The target is a MIP18 family-like domain-containing protein from the bacterial candidate phyla, and the binder is a 113-residue nanobody.

Target sequence: MRTEEEVIEILQMIIDPEVAMDIWTLGLVRKINIIDEKNICFVITYTSQMCPAGPAIQEAIRNEMLNIGFEHATIEVTFDPPWTMPEALKTMMGL

Starting nanobody: EVQLVESGGGVVQPGGSLRLSCVASRIISSLTGGAWYRQTPGNQRDWLATITPRGRLFYADSVKGRFTVSRDNAKNTVYLQMNSLRPEDTALYYCRDTSSGYWGQGTLVTVSS

Backbone model:
């Protein structure tokens, strides 16, 4: 069964093209729920409600999850609470 | 111009080994991992292996124990070491940079008795 750490490393390969940063470091992934060996669910957000890269990000998540052995990857998008820049990222950028 | 170029394919007997290389100018070296796929005529590309930016390795069950993915960041190169090759491994082999979605043009591997 896949671990959350393995899933996070895969998510770190998926880049938000609007910010040129991976979706994990950017704080877009709010919840990872590994239901079983075949089923995984995510709750994600975007830096804005009208993210044009949203569908491509979702497709990338699904494809990567299928590669590592899941059969179903369900994605919920939420903006509650609204996205804010993670503190670790602020530190990296000298903010 | 950023390109992915696969090399190292050829004809090998069953049980033999090949090492494939994938060279990229910028995309693979610091921001993304690399992945290998293969394709036979009339079929979709099959994922084989991934190396993450942190160095974690993932393999498809069909190649686990026989194939090894690795990376040399100084050369901006990802490798696929293929051992114990079988006729069903005959395919075009592609590398992919997952962040950009770019594919190389492929390198042909033929395993023939």
């Amino acid at each position: 069964m896949r671990t959350e750490e393995e899933v996070i490393e895969i998510l770190q390969m998926i880049i938000d093209p609007e910010v040129a940063m991976d979706i994990w470091t950017l704080g877009l992934v709010r919840k990872i729920n590994i239901i079983d060996e075949k089923n995984i669910c995510f709750v994600i957000t975007y830096t804005s409600q009208m993210c044009p890269a949203g569908p491509a990000i979702q497709e990338a998540i699904r494809n990567e999850m299928l590669n590592i052995g899941f059969e179903h990857a369900t994605i919920e998008v939420t903006f509650d609470p609204p996205w804010t820049m993670p503190e670790a990222l602020k530190t990296m950028m000298g903010l | 111009e950023v390109q992915l170029v696969e090399s190292g394919g050829g004809v090998v007997q069953p049980g033999g080994s090949l090492r494939l290389s994938c060279v990229a100018s910028r995309i693979i070296s610091s921001l993304t991992g690399g992945a290998w796929y293969r394709q036979t005529p009339g079929n979709q590309r099959d994922w084989l292996a991934t190396i993450t930016p942190r160095g974690r390795l993932f393999y498809a069950d069909s190649v686990k124990g026989r194939f090894t993915v690795s990376r040399d960041n100084a050369k901006n190169t990802v490798y696929l070491q293929m051992n114990s090759l079988r006729p069903e491994d005959t395919a075009l082999y592609y590398c992919r940079d997952t962040s950009s979605g770019y594919w190389g043009q492929g390198t042909l591997v033929t395993v023939s008795s």

The site centres on a target helix carrying acidic E5, E6 and E9 beside hydrophobic I10 and M13. Nearby are R2 and I15 in loops, and N67 and I68 on another helix. Residues are numbered sequentially along each chain, without an antibody scheme.

All structures and outcomes here are computed, and none has been measured. Each mutant is built on the best design so far, called the template. Changes are always in the nanobody.

## R54D/S99L

Q: R54 in CDR2 lies against target E9, and S99 in CDR3 against target I15. Is R54D/S99L a weaker or stronger partner?

A: Much weaker, the prediction says. No reliable binding arrangement emerges. Aspartate puts negative charge beside an acidic helix, a plausible cause, though the leucine may contribute.

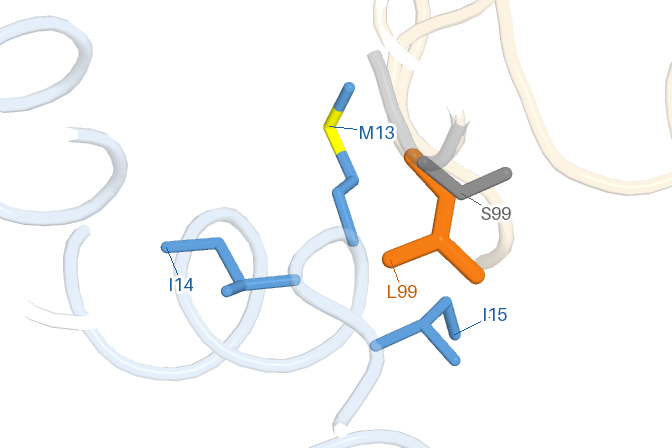
S99L near target M13, I14 and I15, overlaid on the template's pose, with the old side chain gray, the new one orange and target residues blue. The close-ups each come from a single predicted structure, whose polar contacts are dashed; only those that persist from model to model count as bonds in the text.

## S29F/S30R/F58L

Q: S29 and S30 in CDR1 make no lasting target contact, while F58 in CDR2 touches target R2, E6, I10 and I68. If the template acquires S29F/S30R/F58L, which way does binding move?

A: Sharply downward, in the model, which cannot place the nanobody with confidence. Leucine may cover that patch less well than a flat aromatic ring, but the CDR1 changes could also matter.

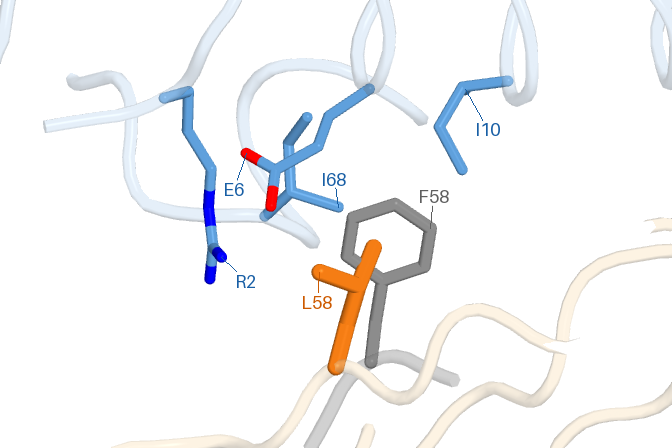
F58L with target R2, E6, I10 and I68.

## G33R/R56H

Q: G33 in CDR1 grazes target M13. R56 in CDR2 rests on target E6 and forms a salt bridge with E9. Is G33R/R56H a downgrade?

A: Yes, a large predicted downgrade, with no dependable pose. Histidine is shorter than arginine and mostly uncharged, so it probably cannot keep the salt bridge. Arginine may also crowd position 33.

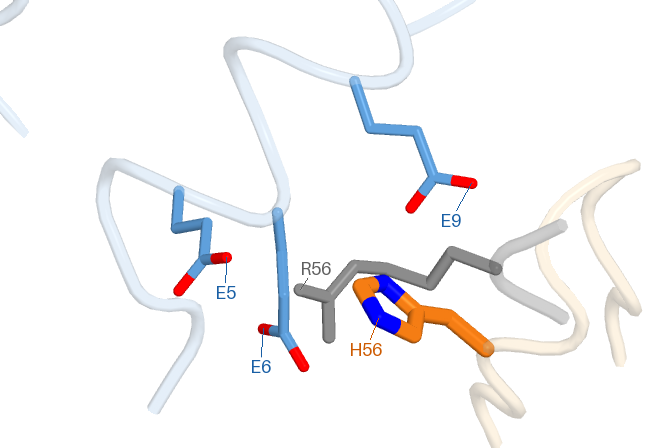
R56H with target E5, E6 and E9.

## P53S/R54S/S99F

Q: P53 in CDR2 sits against target M13, R54 against E9 and S99 against I15. Can P53S/R54S/S99F be regarded as beneficial?

A: No, it is predicted to be highly detrimental, and the docking becomes uncertain. Losing a positive charge near E9 is one candidate explanation among three simultaneous changes.

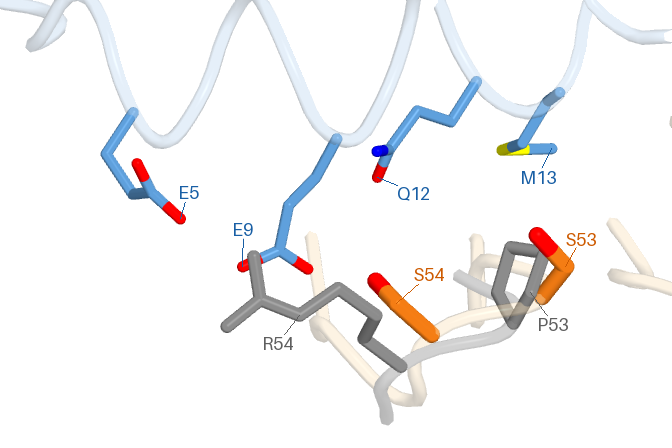
P53S and R54S overlaid on the template's pose, with target E5, E9, Q12 and M13.

## L31S/R54K

Q: L31 in CDR1 has no stable contact with the target, and R54 leans on target E9. Does L31S/R54K make a weaker or stronger partner?

A: Stronger, by prediction. K54 still touches E9 and preserves the positive charge, while S31 stays off the target. These similar contacts do not explain the gain. Both changes enter the template, where R56 makes salt bridges with target E5 as well as E9.

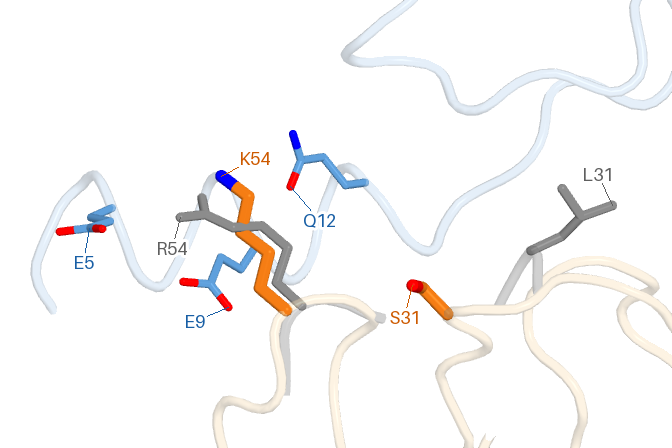
L31S and R54K with target E5, E9 and Q12.

## T52N/T98F

Q: T52 in CDR2 hydrogen-bonds to target E9 and touches M13, which T98 in CDR3 also contacts. Where would T52N/T98F take binding?

A: Far downward, the model suggests, and no convincing complex forms. Threonine offers a hydroxyl for the glutamate and a methyl for the methionine, a combination asparagine lacks. The bulky F98 could equally be responsible.

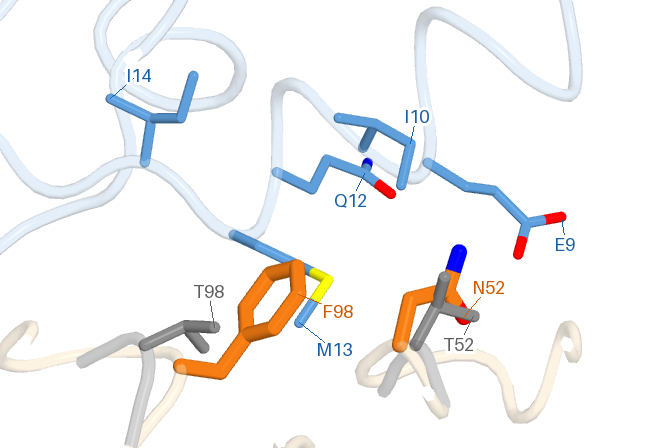
T52N and T98F overlaid on the template's pose, with target E9, I10, Q12, M13 and I14.

## F58Y/T98Y/S99D

Q: F58 covers target R2, E6, I10 and I68, while T98 meets M13 and S99 meets I15. Should F58Y/T98Y/S99D count as a downgrade?

A: Yes, a predicted downgrade, and the nanobody docks differently. Y58 loses R2 but hydrogen-bonds to E9. Y98 keeps M13, reaches N67 and hydrogen-bonds to E64, while D99 leaves I15. The new bonds apparently do not repay the altered fit, and aspartate is a poor match for isoleucine.

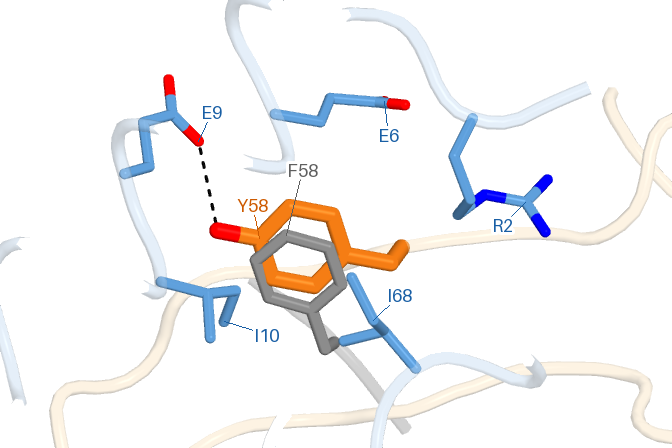
F58Y with target R2, E6, E9, I10 and I68.

## R56N/F58R

Q: R56 pairs with target E5 and E9, and F58 lies across R2, E6, I10 and I68. Does R56N/F58R help engagement?

A: No, it is expected to hurt badly, leaving no trustworthy pose. Moving the arginine two positions along likely costs the salt bridges while putting charge beside two isoleucines and the target's own R2.

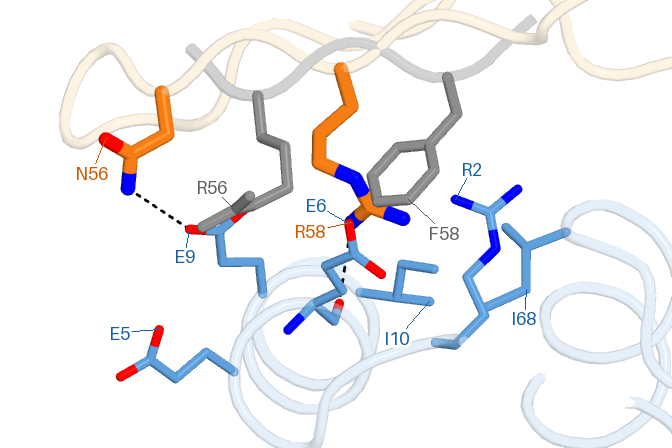
R56N and F58R with target R2, E5, E6, E9, I10 and I68.

## I51F/R56L

Q: I51 in CDR2 only brushes target M13, and R56 touches E6 and bridges to E5 and E9. Is I51F/R56L the weaker or stronger partner?

A: Far weaker, as modelled. F51 remains marginal to M13. L56 still lies against E6 and E9, but the salt bridges are gone. This suggests that position 56 needs charge as well as bulk, although F51 may add its own cost.

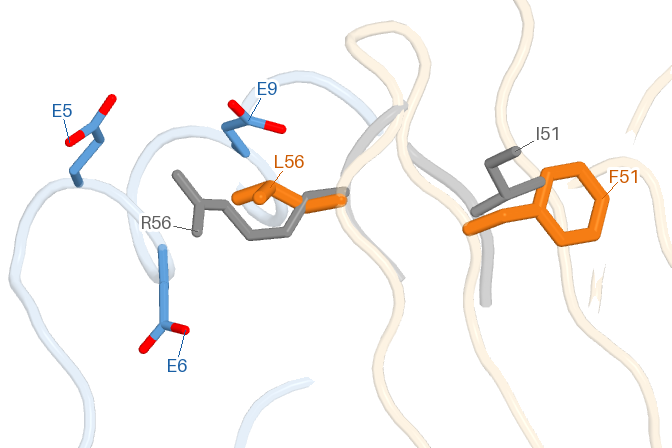
I51F and R56L with target E5, E6 and E9.

## G33N/R56L

Q: G33 skims target M13, and R56 holds E5 and E9. With G33N/R56L, which direction does binding go?

A: Steeply downward, the calculation indicates, with no settled placement. Leucine again removes the charge facing the glutamates, and a side chain at 33 may add strain.

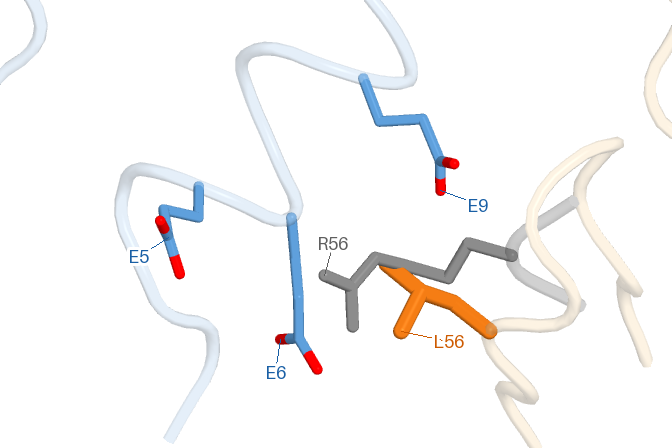
R56L with target E5, E6 and E9.

## R56H/S99G

Q: R56 pairs with target E5 and E9, and S99 touches I15. Is R56H/S99G a step down?

A: Yes, a big one in the prediction, and the pose is unresolved. Glycine removes the side chain next to I15, but the recurring suspect is the loss of R56, since every mutant replacing it has fared poorly.

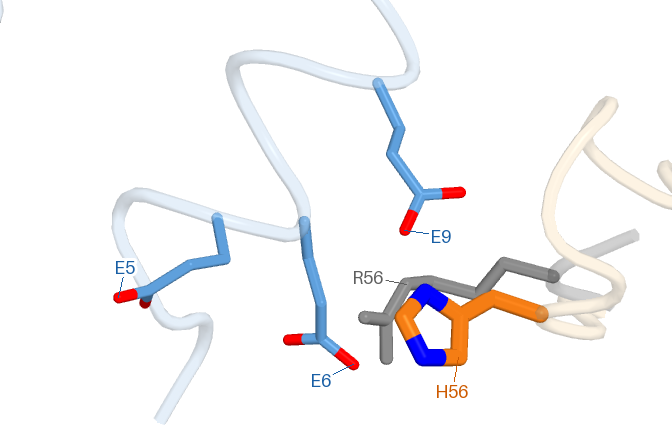
R56H beside target E5, E6 and E9.

## G34A/K54T/S99N

Q: G34 in CDR1 barely reaches target M13, K54 contacts E9, and S99 contacts I15. Is G34A/K54T/S99N beneficial?

A: No, the model finds it strongly detrimental and offers no firm pose. Threonine, like aspartate and serine earlier, takes the positive charge from position 54. That may be the cause, though the changes cannot be judged separately.

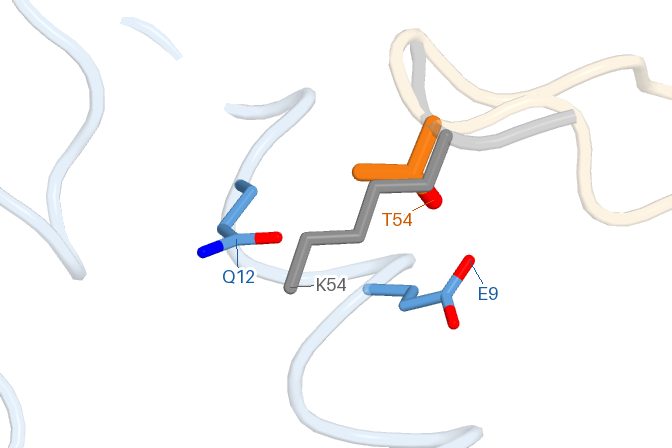
K54T overlaid on the template's pose, with target E9 and Q12.

## P53A/S99I

Q: P53 rests on target M13 and S99 on I15. Does P53A/S99I give a weaker or stronger partner?

A: Apparently neither, as predicted binding is about the same. A53 has no persistent contact and I99 only grazes I15. Proline thus seems dispensable, and a hydrophobic residue at 99 does not guarantee closer packing. The template stays.

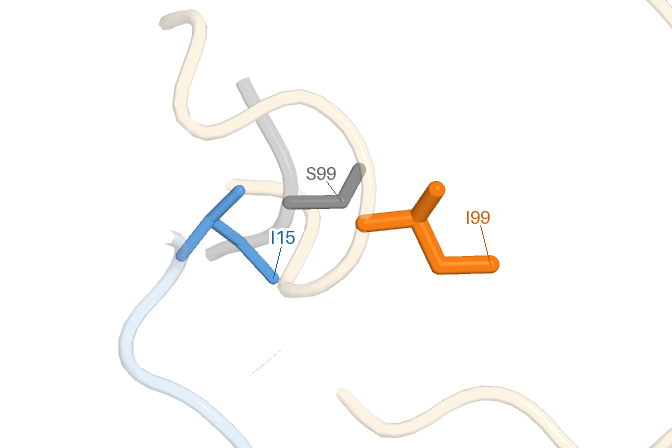
S99I with target I15.

## G34W/K54Q

Q: G34 is at the fringe of target M13, and K54 lies along E9. How would binding respond to G34W/K54Q?

A: It is predicted to fall a long way, without a credible pose. Glutamine keeps much of lysine's length but none of its charge, and tryptophan may be too large for position 34.

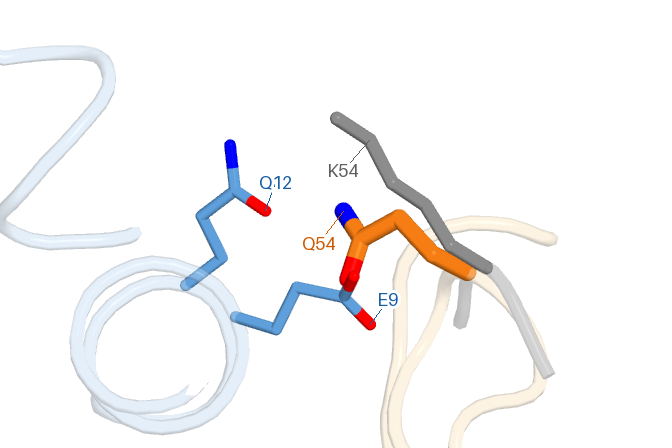
K54Q overlaid on the template's pose, with target E9 and Q12.

## S99N/S100I

Q: S99 touches target I15, while its CDR3 neighbour S100 has no consistent contact. Is S99N/S100I a downgrade?

A: No, a predicted upgrade. N99 nestles against target I14, I15 and A60 and hydrogen-bonds to the backbone of I15. I100 packs against I15 and P17. The pair seems to suit a loop offering both a polar backbone and greasy side chains. S99N also appeared in a mutant that fared badly, so context matters. Both changes join the template.

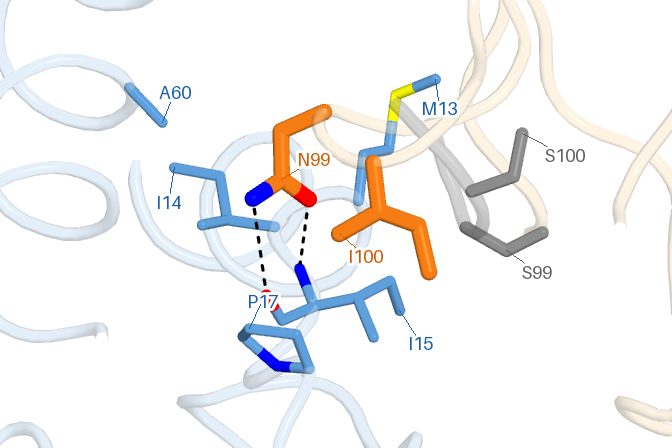
S99N and S100I with target M13, I14, I15, P17 and A60, the old binder overlaid on the new pose.

## G33V/F58I

Q: G33 lightly touches target M13, and F58 spans R2, E6, I10 and I68. Does G33V/F58I benefit engagement?

A: No, the computed effect is very harmful. V33 packs against M13, but I58 loses I10 and the nanobody shifts. Its framework W47 gains target I68 and G69, and its T50 hydrogen-bonds to the N67 backbone. Meanwhile T50 and T52 leave M13, and N99 loses its bond to I15. Either change could be displacing the binder.

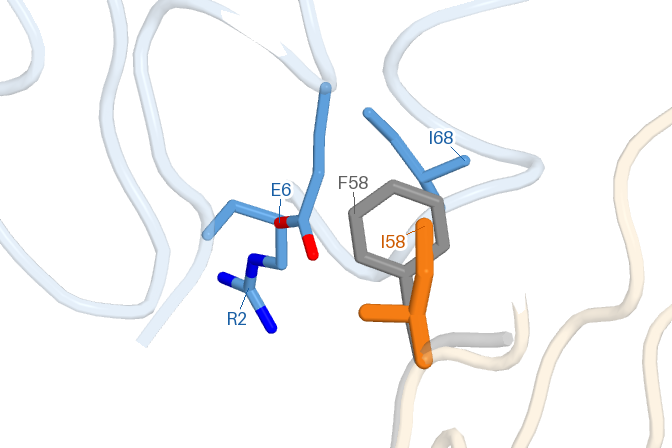
G33V/F58I at position 58, with target R2, E6 and I68 and the old binder overlaid on the new pose.

## T52I/I100D

Q: T52 hydrogen-bonds to target E9 and touches M13, and I100 covers I15 and P17. Is T52I/I100D weaker or stronger as a partner?

A: Weaker, the model says. I52 contacts I10 and M13 but cannot make the hydrogen bond, and D100 loses hold of the target. The pose shifts, with binder W47 trading N67 for R2, I68 and G69, and T50 and P53 leaving M13. Both changes plausibly mismatch their surroundings.

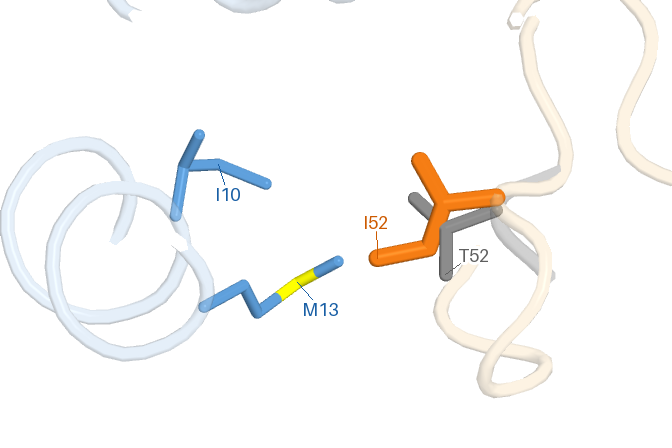
T52I with target I10 and M13, the old binder overlaid on the new pose.

## S29E/G34L/P53L

Q: S29 has no regular target contact, G34 grazes target M13, and P53 packs against it. If the template takes S29E/G34L/P53L, where does binding go?

A: Upward, according to the prediction. E29 stays off the target, L34 only brushes M13, and L53 just reaches Q12. These contacts do not account for the gain, which might come from loop shape. All three changes carry forward.

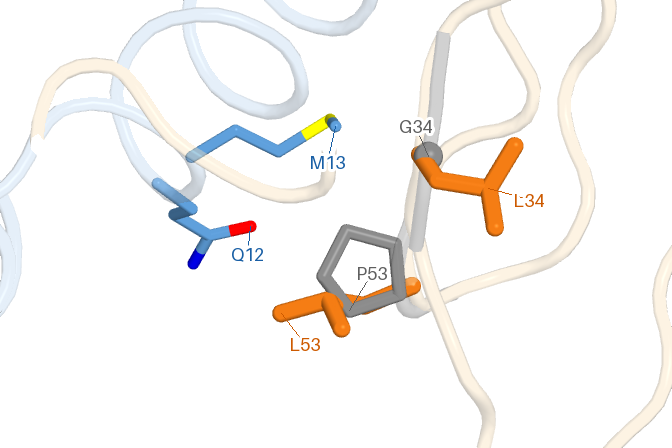
G34L and P53L with target Q12 and M13.

## L34F/N99Y

Q: L34 skims target M13. N99 touches I14, I15 and A60 and bonds to the I15 backbone. Should L34F/N99Y be considered a downgrade?

A: Yes, a severe predicted downgrade. F34 still hardly meets M13. Y99 keeps touching I15, but loses I14 and A60 and bonds to the backbone of target A20 instead. Binder T98 moves from I15 to M13, and I100 loses I15. Tyrosine's bulk may unseat CDR3, though F34 could contribute.

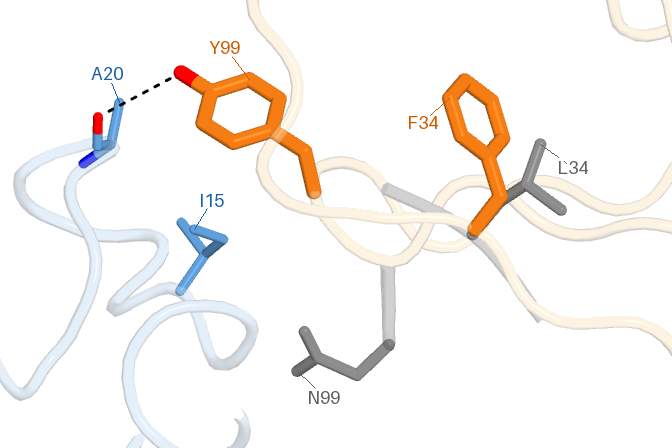
L34F and N99Y with target I15 and A20, the old binder overlaid on the new pose.

## What this target wants

The best design carries S29E/L31S/G34L/P53L/R54K/S99N/S100I. Its predicted binding is far better than the starting nanobody's, and its interface is modelled with confidence.

Final sequence: EVQLVESGGGVVQPGGSLRLSCVASRIIESSTGLAWYRQTPGNQRDWLATITLKGRLFYADSVKGRFTVSRDNAKNTVYLQMNSLRPEDTALYYCRDTNIGYWGQGTLVTVSS

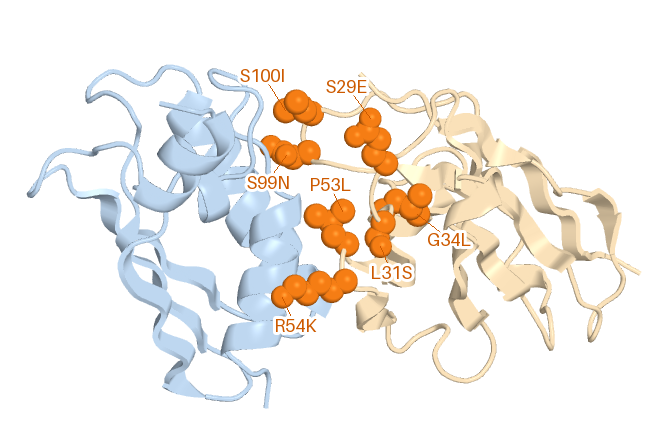
The final complex, with the target pale blue, the binder pale orange and changed side chains as orange spheres.

The predictions favor a CDR2 that answers the acidic helix with positive charge: arginine at 56 for target E5 and E9, and lysine or arginine at 54. They favor threonine at 52, bonding to E9 and sharing M13 with T50, and phenylalanine at 58 over R2, E6, I10 and I68. Framework W47 rests on target N67.

In CDR3, the favored combination is T98 against target I15, N99 bonding to that residue's backbone, and hydrophobic I100 on I15 and P17. Position 53 looks more flexible.

Since changes always came in groups, the cautions are inferences. The predictions discourage removing the charge at 54 or 56, replacing T52, F58 or G33, placing aspartate at 99 or 100, and putting aromatic rings at 34, 98 or 99.